The target is a bacterial ABM domain-containing protein.

Target sequence: MSNAGDRCIVVAFISPREGAFDQVKEILESVIPDVHEEPGCEFYALHEDTTGRLVFIEAWDSRELWINHTGLSAVATINERTTGLLATEPDVIEMYGLPVGGEKGVVPQTT

Starting nanobody, numbered sequentially along its chain: QVQLVESGGGLVQPGRSLRLSCAASGYILAFSTVAWYRQAPGKQRELVASISFNGDTDYADSVKGRFTISRDNGKNTVYLQMNSLKPEDTAVYYCNVQRNDYWGQGTQVTVSS

No binding measurements were used here: every structure and outcome is a prediction.

The first mutant combined Ser32 to Tyr in the binder's CDR1 with Phe53 to Trp in CDR2. With both edits made, recognition of the target was predicted to deteriorate sharply. Ser32 had only grazed target Glu89, whereas Phe53 had rested against target Asn79, Leu86, Glu89 and Pro90. The mutant could not be placed reliably on the target. Either larger side chain might have crowded the interface, and the starting design remained the current lead.

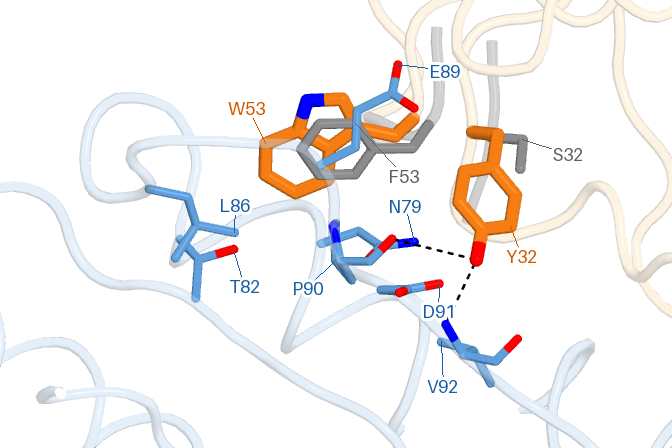
Binder Phe53 to Trp and Ser32 to Tyr, with old side chains in gray, new ones in orange, and target residues, including Asn79, Leu86, Glu89 and Pro90, in blue. These views use one predicted model apiece and draw its polar contacts as dashes; only those that persist from model to model count as bonds in the text.

If Phe31 to Trp in CDR1 and Asn54 to Glu in CDR2 were made together, the prediction was that binding would be compromised. Phe31 had lain against target Thr70, Val75, Pro90 and Val92, and Asn54 had touched and hydrogen-bonded to target Thr83. No dependable binding arrangement emerged. The bigger ring or the new negative charge could have been responsible, and both edits were dropped.

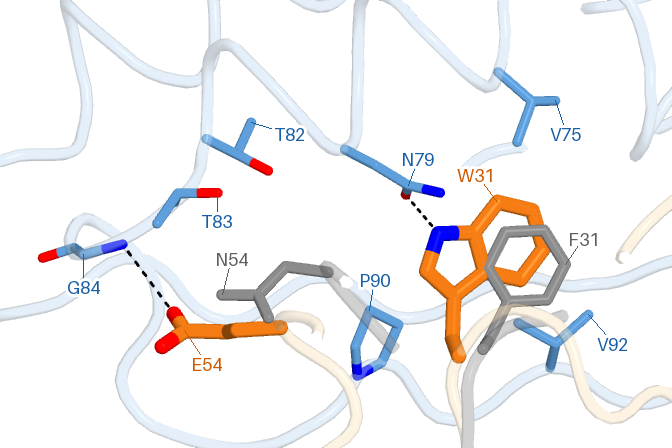
Binder Phe31 to Trp and Asn54 to Glu, with target residues including Val75, Thr83, Pro90 and Val92.

Predicted binding strength for the Arg99 to Lys mutant, in CDR3, seemed about level with the current lead. Arginine had packed against target Glu89, formed a salt bridge with it, and hydrogen-bonded to the target backbone at Glu89 and Pro90. Lysine retained only the bond to Pro90. The salt bridge therefore appeared to contribute little, as often happens when charges are exposed to water. The current lead kept Arg99.

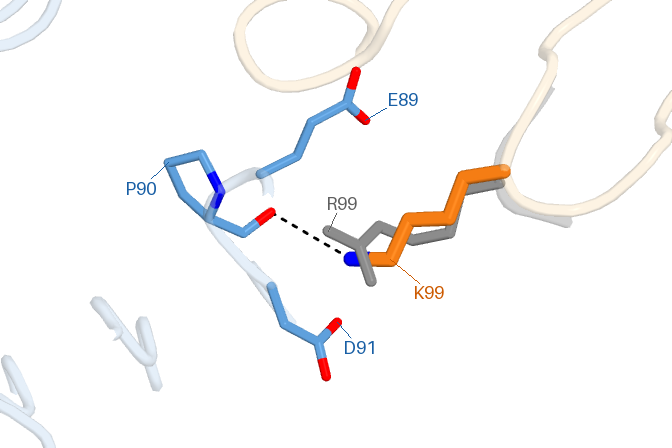
Binder Arg99 to Lys beside target Glu89, Pro90 and Asp91.

The mutant carrying Tyr27 to Phe and Ala30 to Val, both in CDR1, was modelled as a weaker binder than the current lead. Tyr27 had brushed target Arg63 and Glu94, while phenylalanine found no lasting contact. Valine, like alanine, only skimmed target Thr70 and Asn79. Elsewhere, binder framework residue Asn73 lost its packing and backbone hydrogen bond with target Thr70, and binder Arg99 lost its bond to target Pro90. Either edit may have disturbed how the loop sat, and neither was kept.

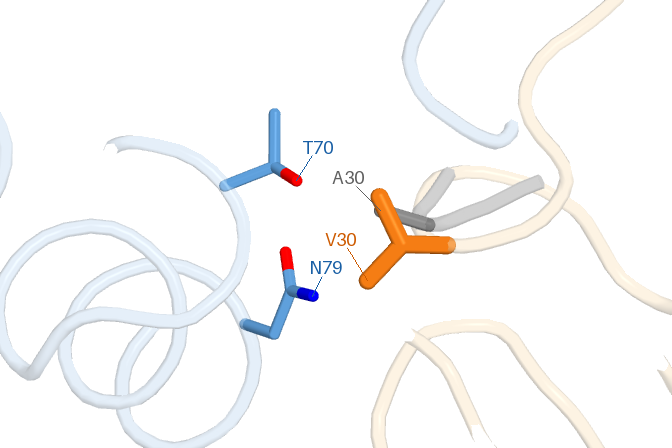
Binder Ala30 to Val with target Thr70 and Asn79.

With Thr33 to Asn made in CDR1, recognition of the target was expected to deteriorate. Both residues hydrogen-bonded to target Glu89 through backbone and side chain, so the local contacts did not explain the decline. Binder Asn54 did lose its hydrogen bond to target Thr83, which suggested an indirect effect. Thr33 stayed.

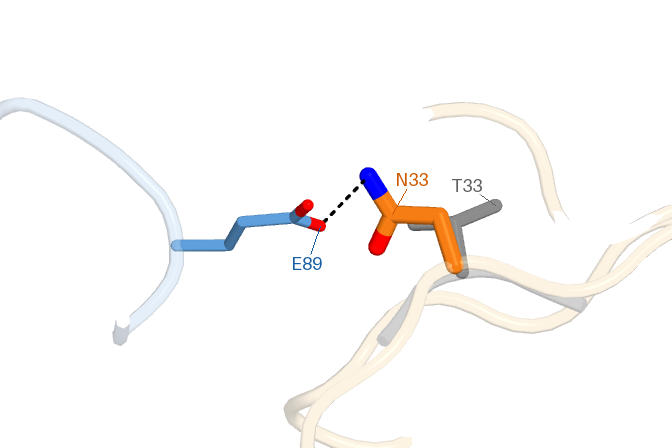
Binder Thr33 to Asn next to target Glu89.

If Ile28 to Phe were made in CDR1, modelled binding would be severely compromised. Ile28 had nestled against Trp66, Ile67 and Thr70 on a target helix, and with phenylalanine no convincing complex formed. Although that patch was largely hydrophobic, it probably lacked room for a rigid aromatic ring. The edit was discarded.

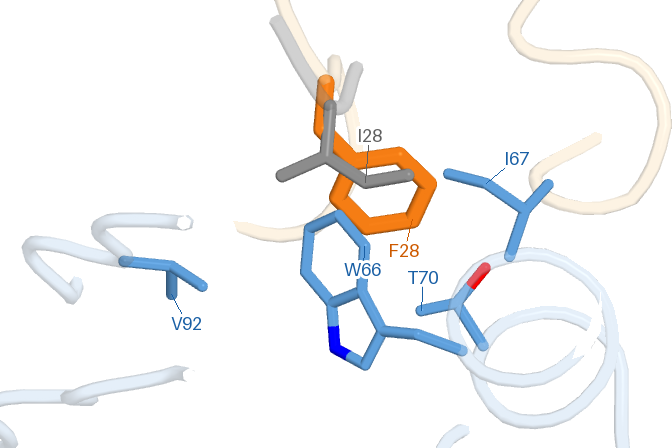
Binder Ile28 to Phe with target Trp66, Ile67, Thr70 and Val92.

Computed binding strength for the mutant pairing Ile28 to Met with Ser32 to Leu, both in CDR1, was far lower than for the current lead. Ile28's packing on the target helix and Ser32's light touch on target Glu89 gave way to an uncertain placement of the whole binder. A longer side chain at 28 or a bulkier one at 32 could have obstructed the loop's approach. Their effects could not be separated, and neither went forward.

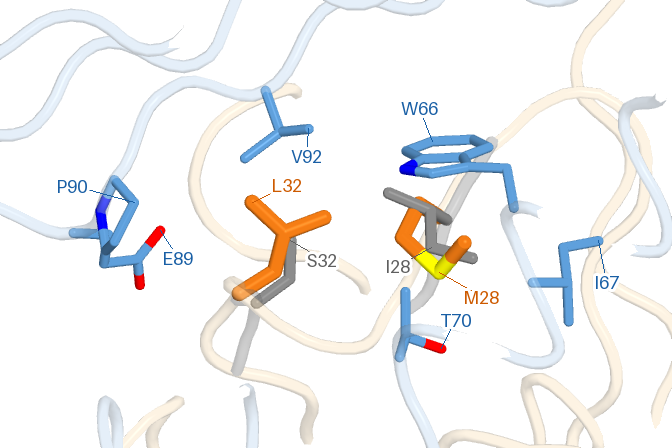
Binder Ile28 to Met and Ser32 to Leu, with target residues including Trp66, Ile67, Thr70 and Glu89.

The Asn54 to Gln mutant, in CDR2, was predicted to be a stronger binder than the current lead. Asparagine had engaged only target Thr83. Glutamine packed against target Asn79 and Thr83, and hydrogen-bonded to the backbone of Asn79 and to both backbone and side chain of Thr82. Its extra methylene plausibly carried the same amide group to polar partners that had been out of reach. This mutant became the current lead.

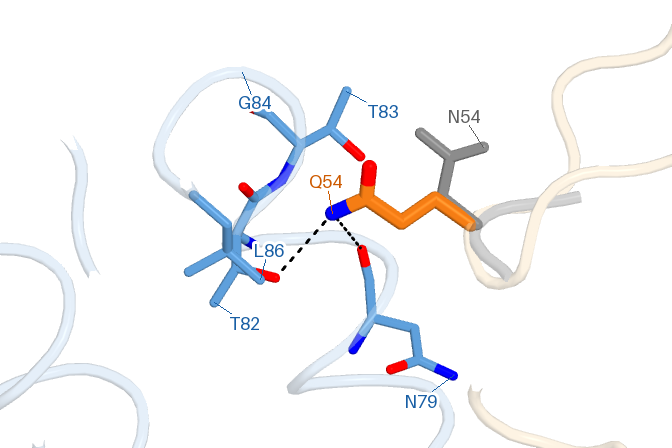
Binder Asn54 to Gln, with target residues including Asn79, Thr82 and Thr83.

With Ser32 to Tyr as the only edit to the current lead, recognition of the target was predicted to deteriorate drastically. Serine had scarcely met target Glu89, yet tyrosine left the binder without a credible bound position. This edit could thus have accounted for the earlier result with Trp53, though tryptophan's own effect remained unknown. Ser32 was retained, its value probably lying in its small size.

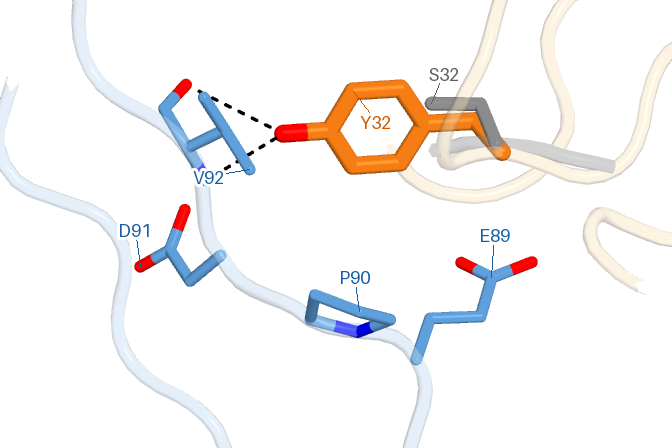
Binder Ser32 to Tyr with target Glu89, Pro90, Asp91 and Val92.

If Phe53 to Leu were made in CDR2, binding would be expected to improve. Leucine gave up the ring's contact with target Leu86 but kept the packing on Asn79, Glu89 and Pro90 and the backbone hydrogen bond to Asn79. In CDR1, the backbones of Tyr27 and Ala30 gained hydrogen bonds to target Glu94 and Asn79, respectively, and Ile28 reached target Val92. In exchange, binder Phe31 left target Thr70, and binder Gln54 lost its packing on Asn79 and its bond to the Thr82 backbone. The smaller side chain may have let CDR1 settle more favorably. Leu53 joined Gln54 in the current lead.

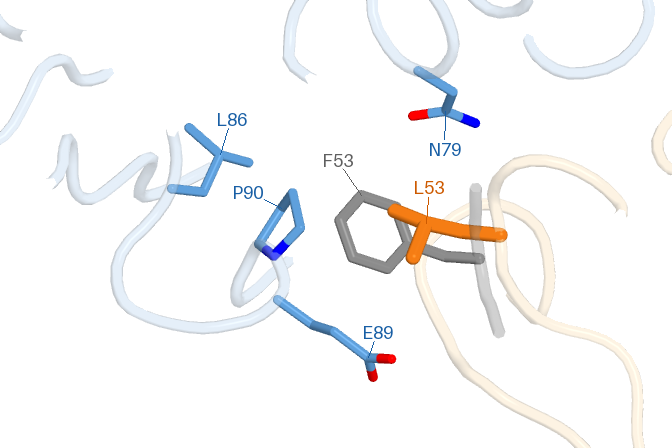
Binder Phe53 to Leu among target Asn79, Leu86, Glu89 and Pro90.

Modelled binding strength for the Tyr27 to His mutant, in CDR1, seemed lower than for the current lead. Tyrosine had bonded to target Glu94 through its backbone; histidine did so through its side chain and also leaned on target Trp66. The binder shifted, bringing its Phe31, Leu53 and Gln54 against target Thr70, Val75 and Ala76, respectively, while its Ile28 came away from Trp66, Ile67 and Thr70. The new contacts apparently did not compensate for the altered seating, and Tyr27 stayed.

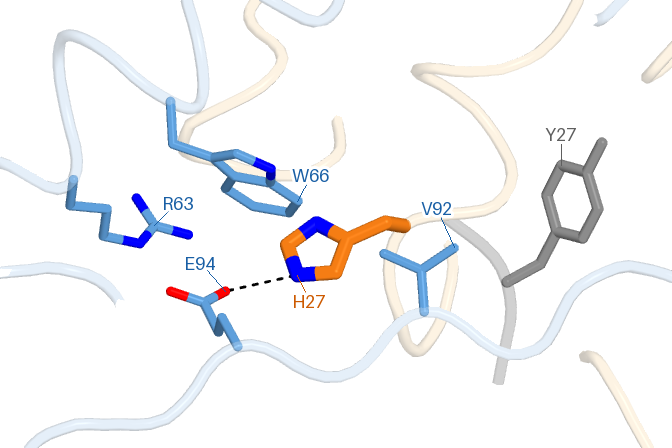
Binder Tyr27 to His, with the old binder laid onto the new pose, near target Arg63, Trp66, Val92 and Glu94.

The Thr33 to Gly mutant, in CDR1, was computed to be a far weaker binder than the current lead. Threonine had held target Glu89 through both backbone and side chain, and without it no well-defined complex emerged. Glycine removes the hydroxyl and makes a backbone more flexible, either of which could have undone this anchor. Since asparagine had also fallen short despite keeping the bonds, threonine's branched shape probably mattered too. The edit was rejected.

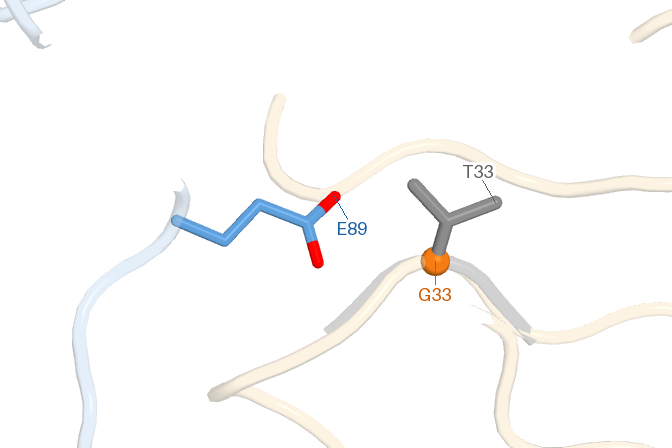
Binder Thr33 to Gly, with the mutant laid onto the earlier design's pose, beside target Glu89.

With Gln54 to Ser made in CDR2, recognition of the target was predicted to continue essentially unaltered. In the current lead, which now carried Leu53, Gln54 made only glancing contact with target Asn79 and Thr83. Serine similarly brushed those residues and target Glu80. Glutamine's earlier advantage may therefore have depended on its neighbor at 53. The current lead kept Gln54.

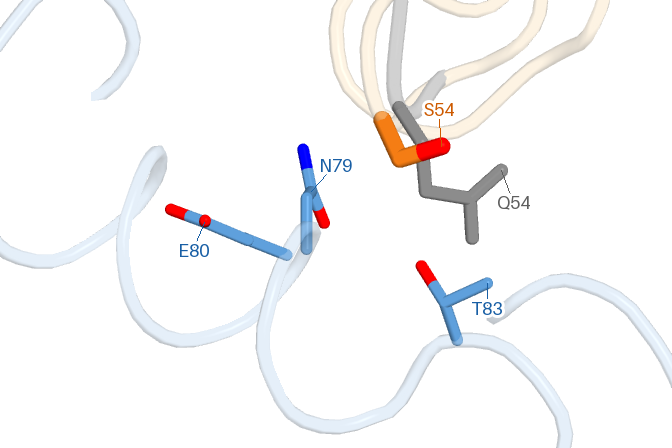
Binder Gln54 to Ser near target Asn79, Glu80 and Thr83.

If Ile28 to Ser in CDR1 and Arg99 to Lys in CDR3 were made together, predicted binding would be improved. Ile28 had contacted target Trp66, Ile67, Thr70 and Val92, whereas serine touched only Trp66. Arg99 had by now been packing and forming a salt bridge with target Asp91; lysine gave these up, kept the bond to the Glu89 backbone and added one to that of Pro90. Binder Phe31 regained target Thr70 and lost Pro90.

Less bulk at 28 may have eased the fit against the helix. However, Lys99 had been neutral alone only in the starting design, so neither edit could take the credit here. Both entered the current lead.

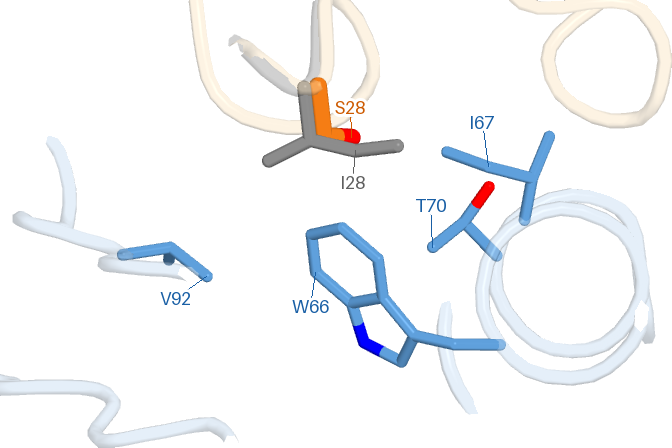
Binder Ile28 to Ser with target Trp66, Ile67, Thr70 and Val92.

Predicted binding strength for the Leu53 to Ile mutant, in CDR2, was far lower than for the current lead. Isoleucine still lay against target Asn79 and Pro90 but lost leucine's packing on Glu89 and its backbone hydrogen bond to Asn79. Binder Ala30 also stopped packing against target Thr70. Because the two side chains are isomers, the likely cause was shape, with a branch next to the backbone hindering close approach. Leu53 was retained.

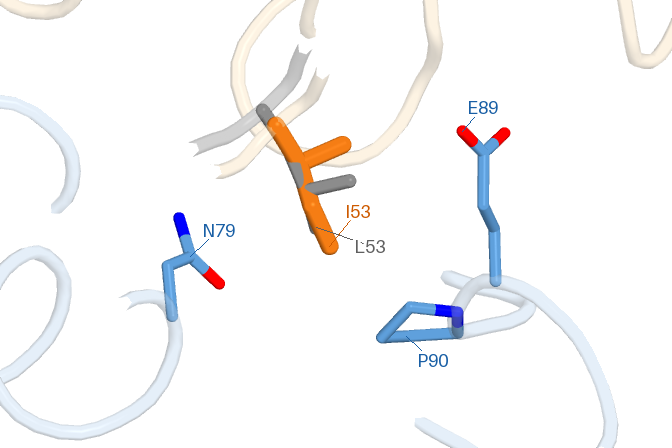
Binder Leu53 to Ile with target Asn79, Glu89 and Pro90.

The Phe31 to His mutant, in CDR1, was modelled as a much weaker binder than the current lead. Phenylalanine had spanned target Thr70, Val75 and Val92, while histidine reached only Val92. A smaller, more polar ring presumably covered this mostly nonpolar surface poorly, and the edit was not kept.

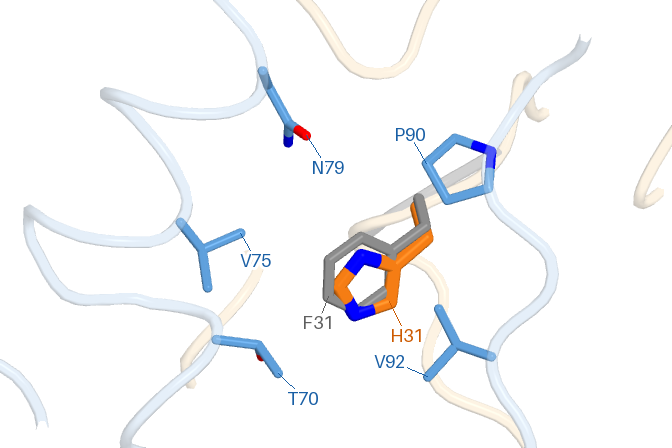
Binder Phe31 to His, with target residues including Thr70, Val75 and Val92.

The best design overall carried Ile28 to Ser, Phe53 to Leu, Asn54 to Gln and Arg99 to Lys. It was predicted to bind far better than the starting nanobody, with a confidently modelled interface.

Final sequence: QVQLVESGGGLVQPGRSLRLSCAASGYSLAFSTVAWYRQAPGKQRELVASISLQGDTDYADSVKGRFTISRDNGKNTVYLQMNSLKPEDTAVYYCNVQKNDYWGQGTQVTVSS

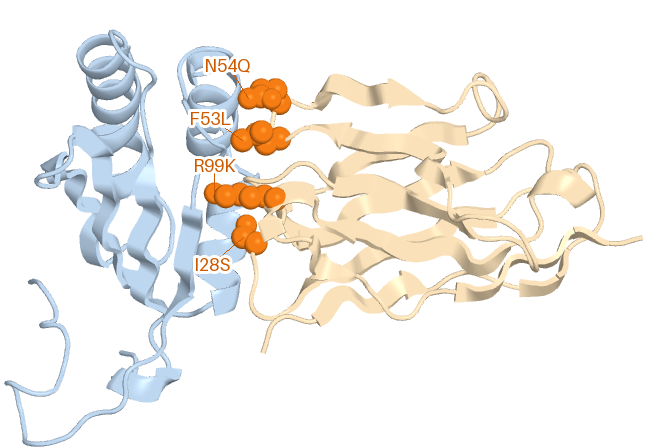
The whole final complex, with the target in pale blue, the binder in pale orange and the side chains that differ from the start as orange spheres.

The predictions favored an interface carried by binder positions 31, 33 and 53. They preferred a nonpolar phenylalanine ring at 31 over target Thr70, Val75 and Val92, a threonine at 33 to hydrogen-bond with target Glu89, and a leucine at 53 against target Asn79, Glu89 and Pro90. Around these, the backbones of binder Tyr27, Ala30 and Asn73 bonded to target Glu94, Asn79 and Thr70, respectively, suggesting that close seating counted for more than added bulk. Small serines suited positions 32 and 28, the latter tested only alongside Lys99, which bonded to the target backbone. Position 54 took a neutral polar side chain, with glutamine and serine about equal once Leu53 was present, and a salt bridge from 99 appeared dispensable.

The predictions argued most strongly against aromatic bulk at binder positions 28 and 32, histidine at 31, glycine at 33 and beta-branched isoleucine at 53. They also disfavored asparagine at 33 and histidine at 27. Trp31, Trp53, Glu54, Phe27, Val30, Met28 and Leu32 appeared only in unfavorable pairs, so their individual effects remained unresolved.